The target is a DUF5615 family PIN-like protein from Chloroflexota.

Its sequence is: MKIRYLLDENLSPRVKLTILRHYPELDVLRVGDEDAPALGTLDPDMLDWLDVYQRVLVTDNRKSIPGHIADHFAAGKHHWGIFLVRKRTSLLLLAEALYVYWSTTEATQWRDVTEWLPV

The binder is an antibody Fv, which starts as: VH: EVKLEESGGGLVQPGGSMKLSCATSGFTFSKYVMDWVRQSPEKGLEWVAEILTKSDESATYYAESVKGRFTISRDDSKRRVYLQMNTLRAEDTGIYYCTGEKVGGAYIEYWGQGTLVTVSA VL: DVVMTQTPLSLPVSLGNQASISCRSSQSLENPFSPSLLHWYLQKPGQSPKLLIYKVSNRASGVPDRFSGSGSGTDFTLKISRVEAEDLGVYFCSQSTYPPQTFGSGTKLEIK

Folding the sequences together gives this model.
């Protein structure tokens, strides 16, 4: 099962466009897209959505998301992976990292895992 | 049949304003990033402005030479793209093409026929 | 911005002969695990440009196989194996690896 991504709304729309221009084989949605959570969706509802729709969240929200993940797990819930973008990550480096994970791993390997990008 | 039809070009004095329109049909407009590209003898083909899909907040980007003077917009219900050009300069003279890129394509898939803008005293 | 330099600016060629057009970028267009985002457009007389080749070597729909693209790094080539009268026009290379997208100055193919 190939990884499918959801970009957090704090990542600009140009991030999604650049990823897809370089790596169009990736399945990438952004918060606000037609088949994605609406803009302004709160973290608890986002985590519920990610579990149902089986997408890895890509986010630069390093401050509040860990606490919401902990609450999510405490409620007996799960997710399909959270990728936290490191502070100094260039857009091309981020796109390459997402391609490498997509090409070298399976979606099930990231179940309930939080990982920093780039490695 | 895919169609991109630009209109609104013509002669304008320096410092003037003009609004270009692009009517589109024959493709899924909501899946396309839309751009304006201009062509002049002096500079050749030059990218001017880009507007992303409605699902990408219709985010806009501009060439440095036009930033602050030009505004790109789209109306998905009418399948139209617009370019508002203010404070026009002689170097803005050229043929303006409306162009389409399917999201993730990275190349211009469709070009309109072009509309001529002449900025002259 | 990435500068795209085309040579020659004018290319007179006899029908049936091969034509070769060069495009050079001011910086490498190499991308890990992805083709260079280097494209070719043809503007026939009195028409707007139209897509010819995308991502170095992929022919757009309806483009005959006598057109081929190749290259890597900073050096790219468009080749026409047997020039026909309908190939007349101006050929532009373009890159979209690094925003903003930029275009070569064009090569005018002339049938002599």
């Amino acid at each position: 099962m190939k990884i499918r991504y959801l970009l957090d709304e704090n990542l600009s729309p140009r991030v999604k466009l650049t990823i897809l221009r370089h790596y169009p084989e990736l399945d990438v949605l952004r918060v606000g897209d037609e088949d994605a959570p609406a803009l302004g969706t709160l973290d608890p509802d986002m985590l519920d959505w990610l579990d149902v729709y089986q997408r890895v969240l890509v986010t630069d929200n390093r401050k509040s998301i860990p606490g919401h993940i902990a609450d999510h797990f405490a409620a007996g819930k799960h997710h399909w992976g959270i990728f936290l973008v490191r502070k100094r990550t260039s857009l091309l480096l981020l796109a390459e990292a997402l391609y490498v994970y997509w090409s070298t791993t399976e979606a099930t390997q990231w179940r309930d895992v939080t990982e920093w990008l780039p490695v | 049949e895919v169609k991109l039809e630009e209109s609104g070009g013509g002669l304008v004095q320096p410092g003037g304003s003009m609004k270009l329109s692009c009517a589109t049909s024959g493709f899924t407009f909501s899946k396309y990033v839309m751009d304006w590209v201009r062509q002049s003898p002096e500079k050749g083909l030059e990218w001017v402005a880009e507007i992303l899909t409605k699902s990408d907040e219709s985010a806009t980007y501009y060439a440095e030479s036009v930033k602050g003077r030009f505004t790109i917009s789209r109306d998905d219900s009418k399948r139209r793209v617009y370019l508002q050009m203010n404070t026009l300069r002689a170097e803005d003279t050229g043929i303006y093409y409306c162009t389409g890129e399917k999201v993730g394509g990275a190349y211009i898939e469709y070009w309109g026929q072009g509309t001529l803008v002449t900025v002259s005293a | 911005d990435v500068v795209m330099t085309q040579t020659p600016l004018s290319l007179p060629v006899s029908l049936g002969n091969q034509a070769s057009i060069s495009c050079r970028s001011s910086q490498s267009l190499e991308n890990p695990f992805s083709p260079s985002l280097l494209h070719w457009y043809l503007q026939k007389p009195g028409q707007s440009p139209k897509l010819l080749i995308y991502k170095v070597s992929n022919r757009a729909s309806g483009v005959p196989d006598r057109f081929s693209g190749s290259g890597s790094g900073t050096d790219f080539t468009l080749k026409i194996s047997r020039v026909e009268a309908e190939d007349l026009g101006v050929y532009f290379c373009s890159q979209s690896t690094y925003p903003p997208q930029t275009f070569g100055s064009g090569t005018k193919l002339e049938i002599k």

The site spans helices bearing R14, K16, L17, R21, H22, L92, E96, Y99 and V100, a strand bearing R30, and loop residues including P13, Y23, D33 and L39. Target residues have no prefix, while H: and L: mark the binder's heavy and light chains, each numbered sequentially. Every structure and binding effect here is a computed estimate, and none has been measured. Each step modifies the parent sequence, the best design so far.

Is binding impaired by H:G104N/L:L37V/L:P99S? Yes, the prediction is far worse. In the parent sequence, L:L37 rests against H22, while H:G104 and L:P99 only graze the target. The variant cannot be placed reliably, so we have no new contacts to inspect. Valine may be too short for H22, or CDR-H3 may need glycine's flexibility.

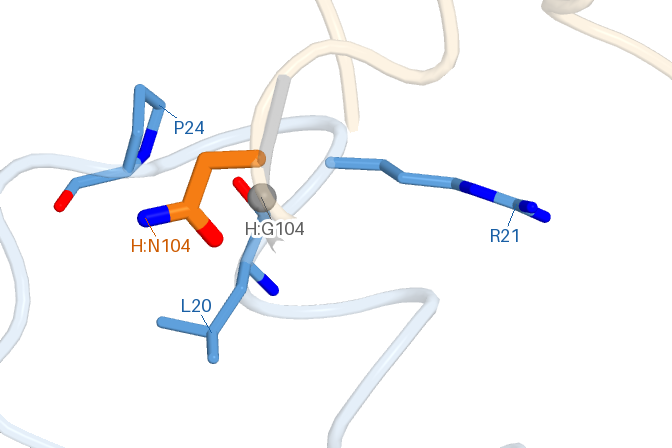
H:G104N is overlaid on the earlier pose near L20, R21 and P24, with the old side chain gray, the new one orange and target residues blue. In every panel, a dashed line is a polar contact in that particular model; the discussion ignores those that don't recur across predictions.

Should we worry that H:A59V/L:F33H/L:L37S might wreck binding? Yes, it is predicted to worsen greatly. H:A59 lies against P13, L:F33 against E96, Y99 and V100, and L:L37 against H22. No dependable pose emerges afterward. Making both CDR-L1 side chains more polar plausibly weakens their packing, though valine could also crowd P13.

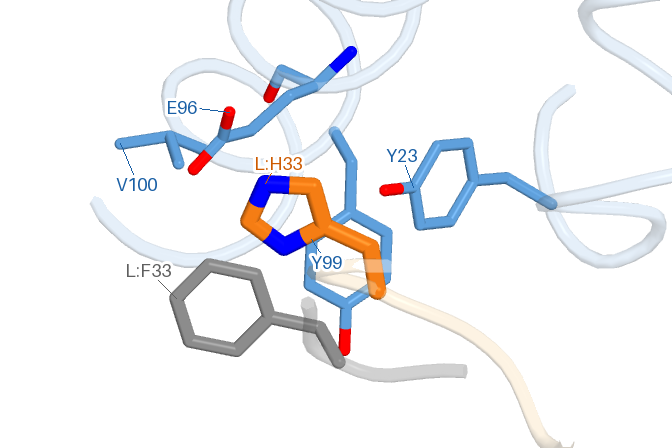
L:F33H is overlaid on the earlier pose beside Y23, E96, Y99 and V100.

True or false: H:D56S/L:L37Q would favor binding. False; it is expected to disfavor binding strongly. H:D56 in CDR-H2 touches P13 and forms a salt bridge with K16, but sits near the like-charged D33. Serine would remove attraction and repulsion together, while glutamine puts an amide where leucine meets H22. With the new pose uncertain, we cannot apportion blame.

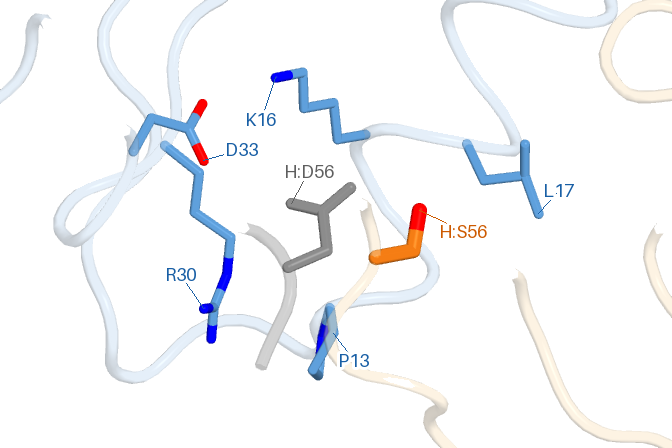
H:D56S is shown with P13, K16, L17, R30 and D33.

Is the H:V103P/L:N31L/L:P32I version a better binder than the parent sequence? No, they are predicted to be on par. Hydrogen bonds from L:N31 to H22 and from the L:P32 backbone to Y23 give way to glancing contacts, and H:P103 loses valine's faint touch on L20. Elsewhere, H:L52 leaves L17, but H:S55 bonds to D33 and L:S34 settles against H22. Gains may offset losses, and we keep the starting sequence.

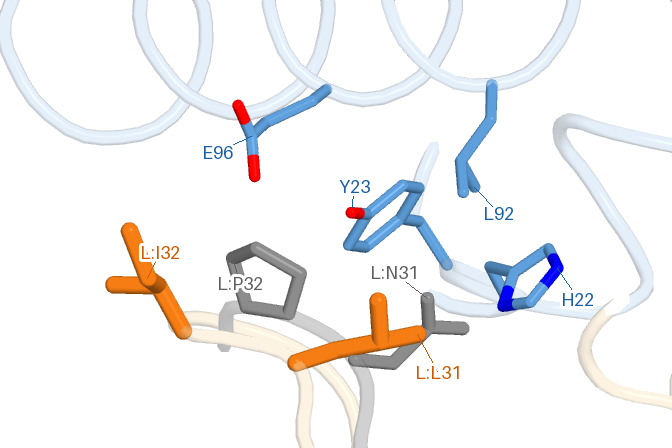
L:N31L/L:P32I is shown with H22, Y23, L92 and E96.

Does H:V33L/H:D56E/L:N31G impair binding? Yes, modelled binding is worse. The heavy-chain substitutions preserve chemistry but lengthen the side chains facing L17 and K16, and glycine removes the amide that bonds to H22. Crowding or a looser CDR-L1 could be responsible, but there is no trustworthy pose to tell us.

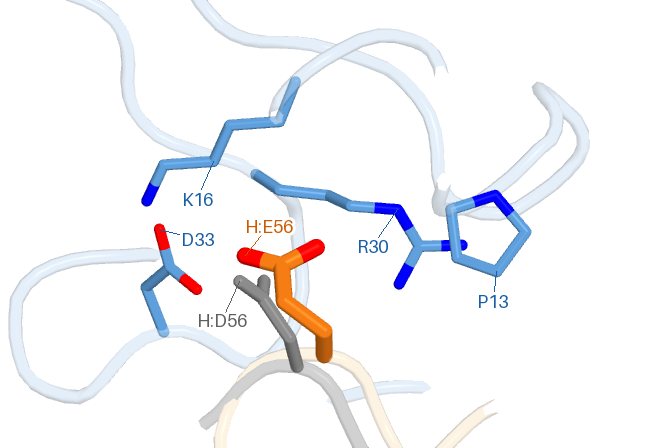
H:D56E is shown with P13, K16, R30 and D33.

Is there reason to worry about H:E57N/H:E101Q/H:A106V? Yes, predicted binding falls sharply. H:E57 pairs with R30 and touches L39, while H:E101 pairs with R21, against which H:A106 also rests. The variant finds no convincing placement. Neutralizing the partners of both arginines is a plausible cost, although the bulkier valine may contribute.

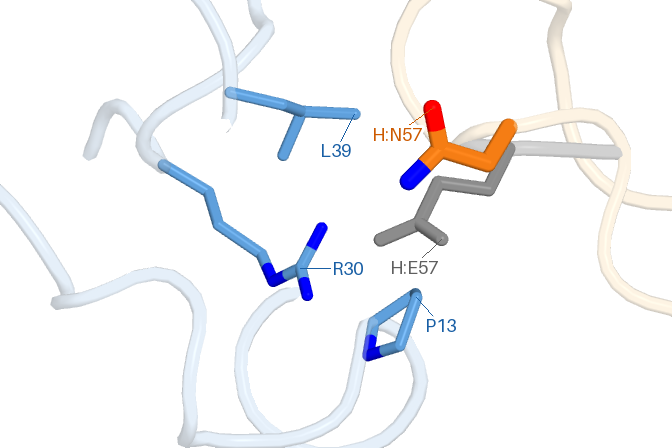
H:E57N is overlaid on the earlier pose near P13, R30 and L39.

True or false: L:L37P/L:T97I would improve on the parent sequence. False; computed binding is far poorer. Both original residues lean on H22, from CDR-L1 and CDR-L3 respectively. Proline restricts the backbone and isoleucine replaces a hydroxyl with hydrocarbon bulk, so either might disturb that fit, though the new geometry is unresolved.

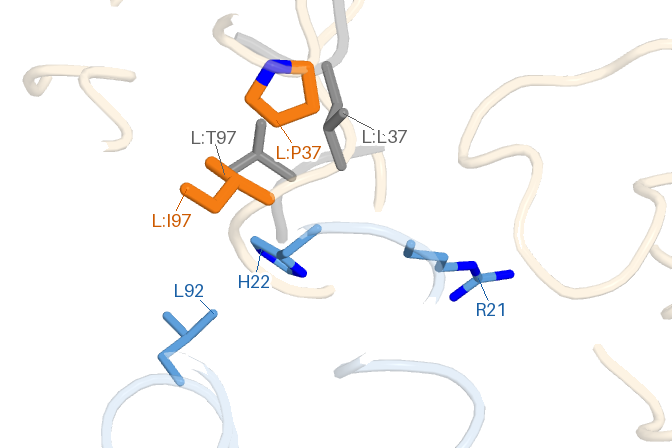
L:L37P/L:T97I is shown with R21, H22 and L92.

Does L:P32S/L:P99L make a better binder? Yes, it is predicted to. L:S32 keeps the backbone bond to Y23 and the contact with E96, and adds a hydrogen bond to that glutamate, a natural partner for a hydroxyl. L:L99 packs against R14, which proline hardly reaches. H:Y61 also bonds to S12, while H:V33 and H:L52 lose L17. Either substitution could drive the gain, and both enter the parent sequence.

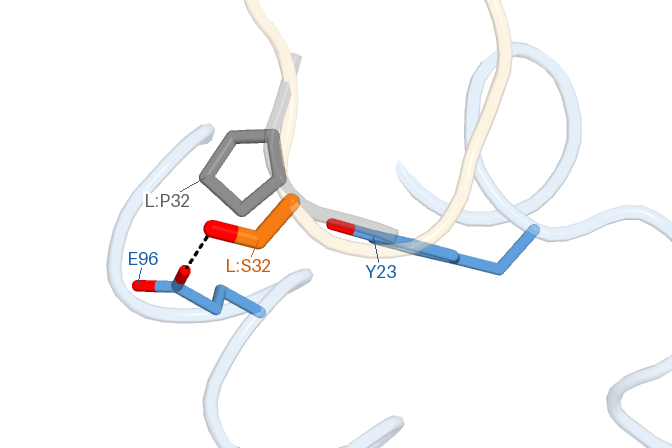
L:P32S is shown with Y23 and E96.

Is binding impaired by H:E57I/L:S32M/L:K55W? Yes, severely, according to the prediction. Isoleucine cannot keep the salt bridge to R30, methionine lacks serine's hydroxyl for E96, and tryptophan adds bulk where L:K55 in CDR-L2 brushes R21 and P24. Without a reliable pose, all remain suspects.

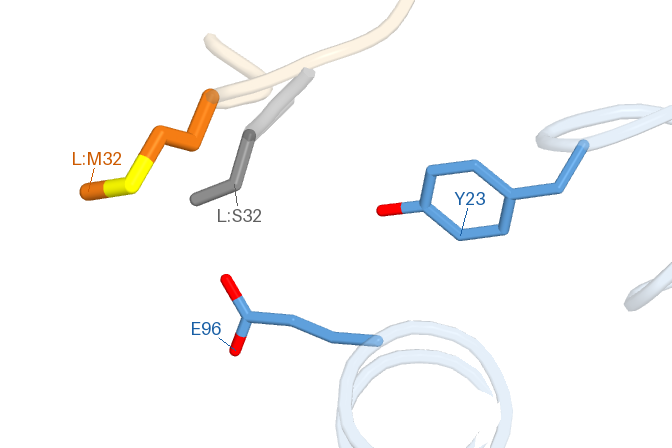
L:S32M is overlaid on the earlier pose beside Y23 and E96.

Should H:D56Y/H:E101Q/L:L99Y worry us? Yes, binding is expected to be much weaker. This step removes the charges paired with K16 and R21 and puts a large ring where leucine meets R14. The resulting complex is uncertain, but H:E101Q now appears in a second large loss, suggesting that R21 needs its acidic partner.

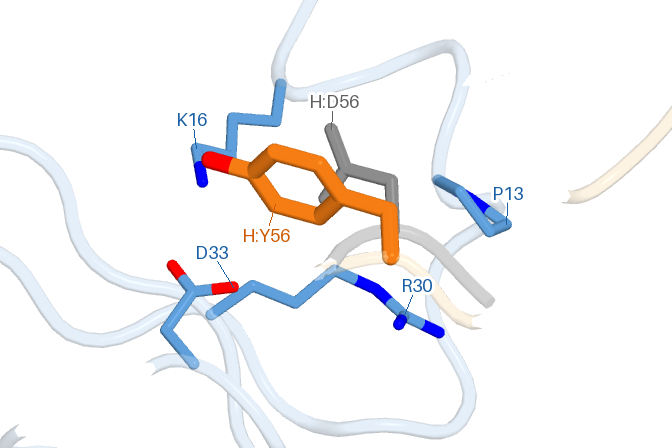
H:D56Y is overlaid on the earlier pose near P13, K16, R30 and D33.

True or false: L:N31F/L:F33Y/L:P35T would favor binding. True, as modelled. L:N31, which in this parent sequence bonds to H22 and Y23, becomes a ring lying against L92 and E96. L:Y33 keeps the packing on Y99 and V100, and L:T35, like the proline, makes no lasting contact. L:S34 gains a hydrogen bond and packing with H22, and H:V33 regains L17. Covering hydrophobic L92 may be what helps, and we carry all three substitutions forward.

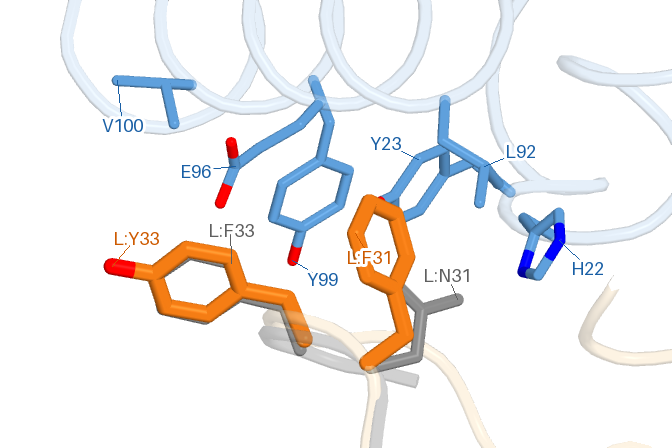
L:N31F/L:F33Y is shown with H22, Y23, L92, E96, Y99 and V100.

Is the H:E50D/H:E57Y/L:Y98F version better than the parent sequence? No, it is predicted to be a far poorer binder. H:E50 bridges both R14 and R21, whereas the shorter aspartate holds only R14. H:Y57 trades the R30 salt bridge for packing on R30 and L39 and a hydrogen bond to the V31 backbone. L:F98 still meets L92, and H:L52 and L:F31 gain packing. The lost salt bridges may matter, but these mixed changes do not clearly explain so large a drop.

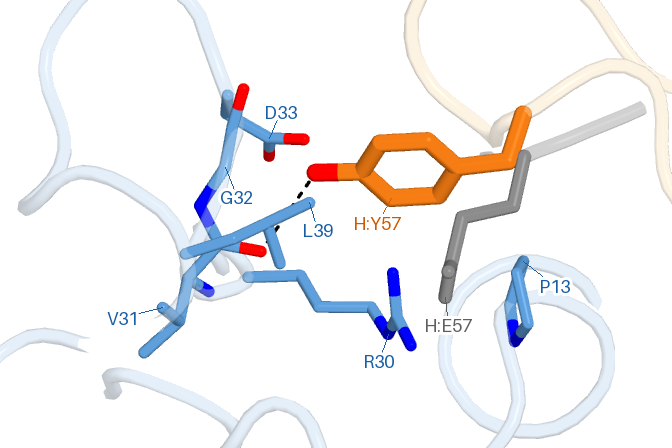
H:E57Y is shown with P13, R30, V31, G32, D33 and L39.

Does binding suffer with H:E50W/H:D56Q/L:F31V? Yes, the computed loss is large. The acids serving R14, R21 and K16 become neutral, one of them very bulky, and the ring against L92 and E96 shrinks to valine. No credible pose remains, so lost charge pairing and poor fit are only inferences.

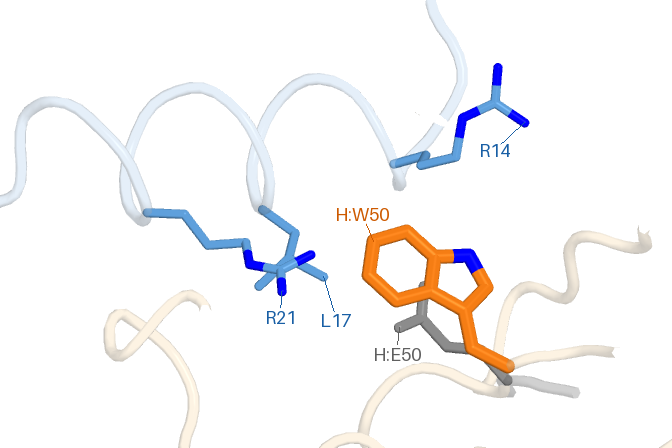
H:E50W is shown with R14, L17 and R21.

Should we fear that H:E50D/H:E57Y/H:G105R will wreck binding? No, it is predicted to enhance it, and this becomes the parent sequence. H:D50 again keeps only R14. In place of glutamate's salt bridge, H:Y57 lies against E9, P13, R30 and L39 and hydrogen-bonds to R30 and the V31 backbone. H:S55 bonds to K16 and D33, while H:D56 loses both its K16 bridge and its unfavorable closeness to D33.

Compared with the earlier step containing H:E50D/H:E57Y, this one retains L:Y98 and adds H:R105, which, like the glycine, has no steady target contact. The tyrosine hydroxyl, an indirect effect of arginine on CDR-H3, or both could explain the reversal.

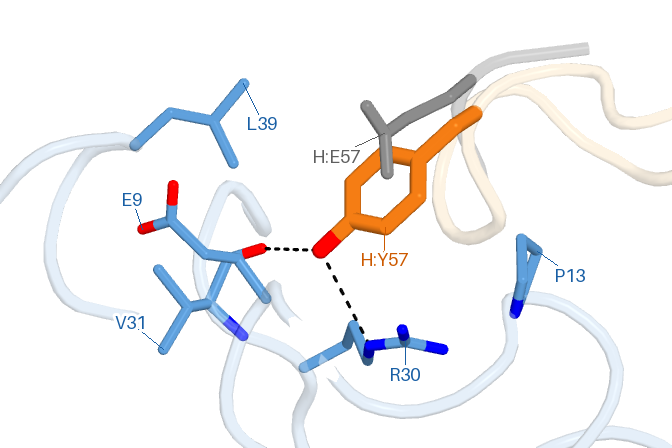
H:E57Y is shown with E9, P13, R30, V31 and L39.

True or false: H:E109R/L:E30L/L:T97Q would strengthen binding. False; it is predicted to weaken it greatly. L:T97 bonds to H22 and nestles against H22 and L92, where the longer glutamine may not fit. Neither glutamate steadily touches the target, but replacing them makes the binder more positive opposite an arginine-rich site. The pose is too uncertain to settle the cause.

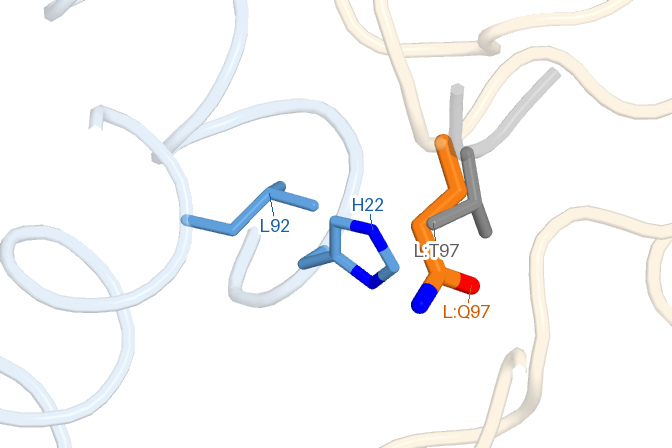
L:T97Q is shown with H22 and L92.

Would H:E109R/L:T97Q/L:Y98F give a better binder? No, a far poorer one is predicted, again without a dependable pose. Both light-chain substitutions alter residues resting on L92. Keeping L:E30 brings no rescue, which casts suspicion on the shared H:E109R/L:T97Q, although L:Y98F may carry its own cost.

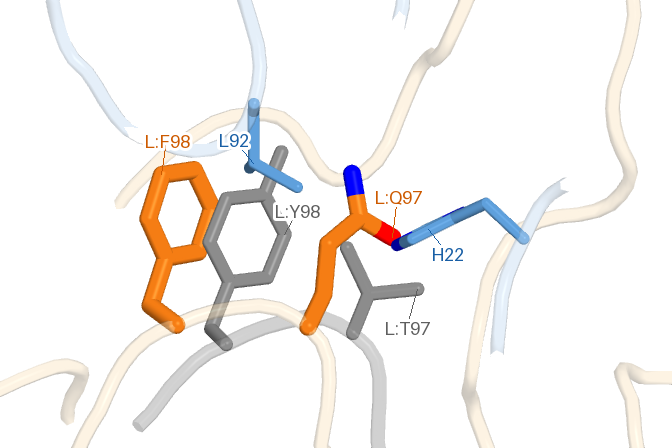
L:T97Q/L:Y98F is shown with H22 and L92.

The best design therefore carries H:E50D/H:E57Y/H:G105R/L:N31F/L:P32S/L:F33Y/L:P35T/L:P99L. It is predicted to bind far better than the start, with a confidently modelled interface.

Its sequence is: VH: EVKLEESGGGLVQPGGSMKLSCATSGFTFSKYVMDWVRQSPEKGLEWVADILTKSDYSATYYAESVKGRFTISRDDSKRRVYLQMNTLRAEDTGIYYCTGEKVGRAYIEYWGQGTLVTVSA VL: DVVMTQTPLSLPVSLGNQASISCRSSQSLEFSYSTSLLHWYLQKPGQSPKLLIYKVSNRASGVPDRFSGSGSGTDFTLKISRVEAEDLGVYFCSQSTYLPQTFGSGTKLEIK

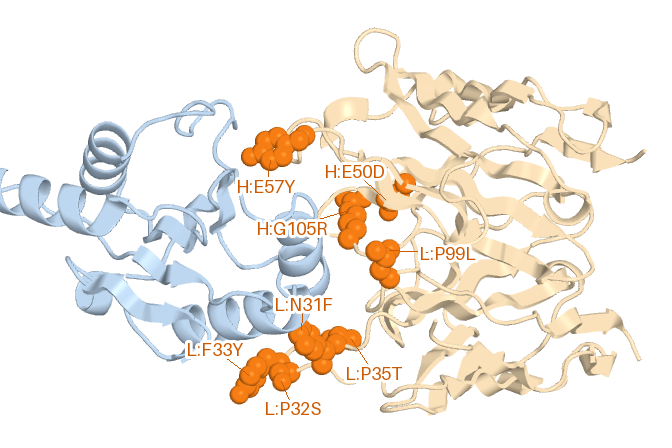
The whole final complex is shown with the target pale blue, the binder pale orange and side chains that differ from the start as orange spheres.

So what does this target want? On the heavy chain, the predictions favor acids at H:50 and H:101 for R14 and R21, and a polar H:S55 with an acidic H:D56, which ends up paired with R30. Tyrosine at H:57 can both pack and hydrogen-bond around R30, though it is favored only in the design that also has H:R105 and L:Y98.

On the light chain, they favor aromatics at L:31, L:33 and L:98 against L92, Y99 and V100, a small hydroxyl at L:32 for E96, leucine at L:99 for R14, and L:L37 and L:T97 retained around H22. They argue against disturbing those H22 partners, neutralizing H:E101 or H:D56, and putting a bulky ring at H:50. Because every substitution comes in company, these preferences are firmer for the combinations than for any single residue.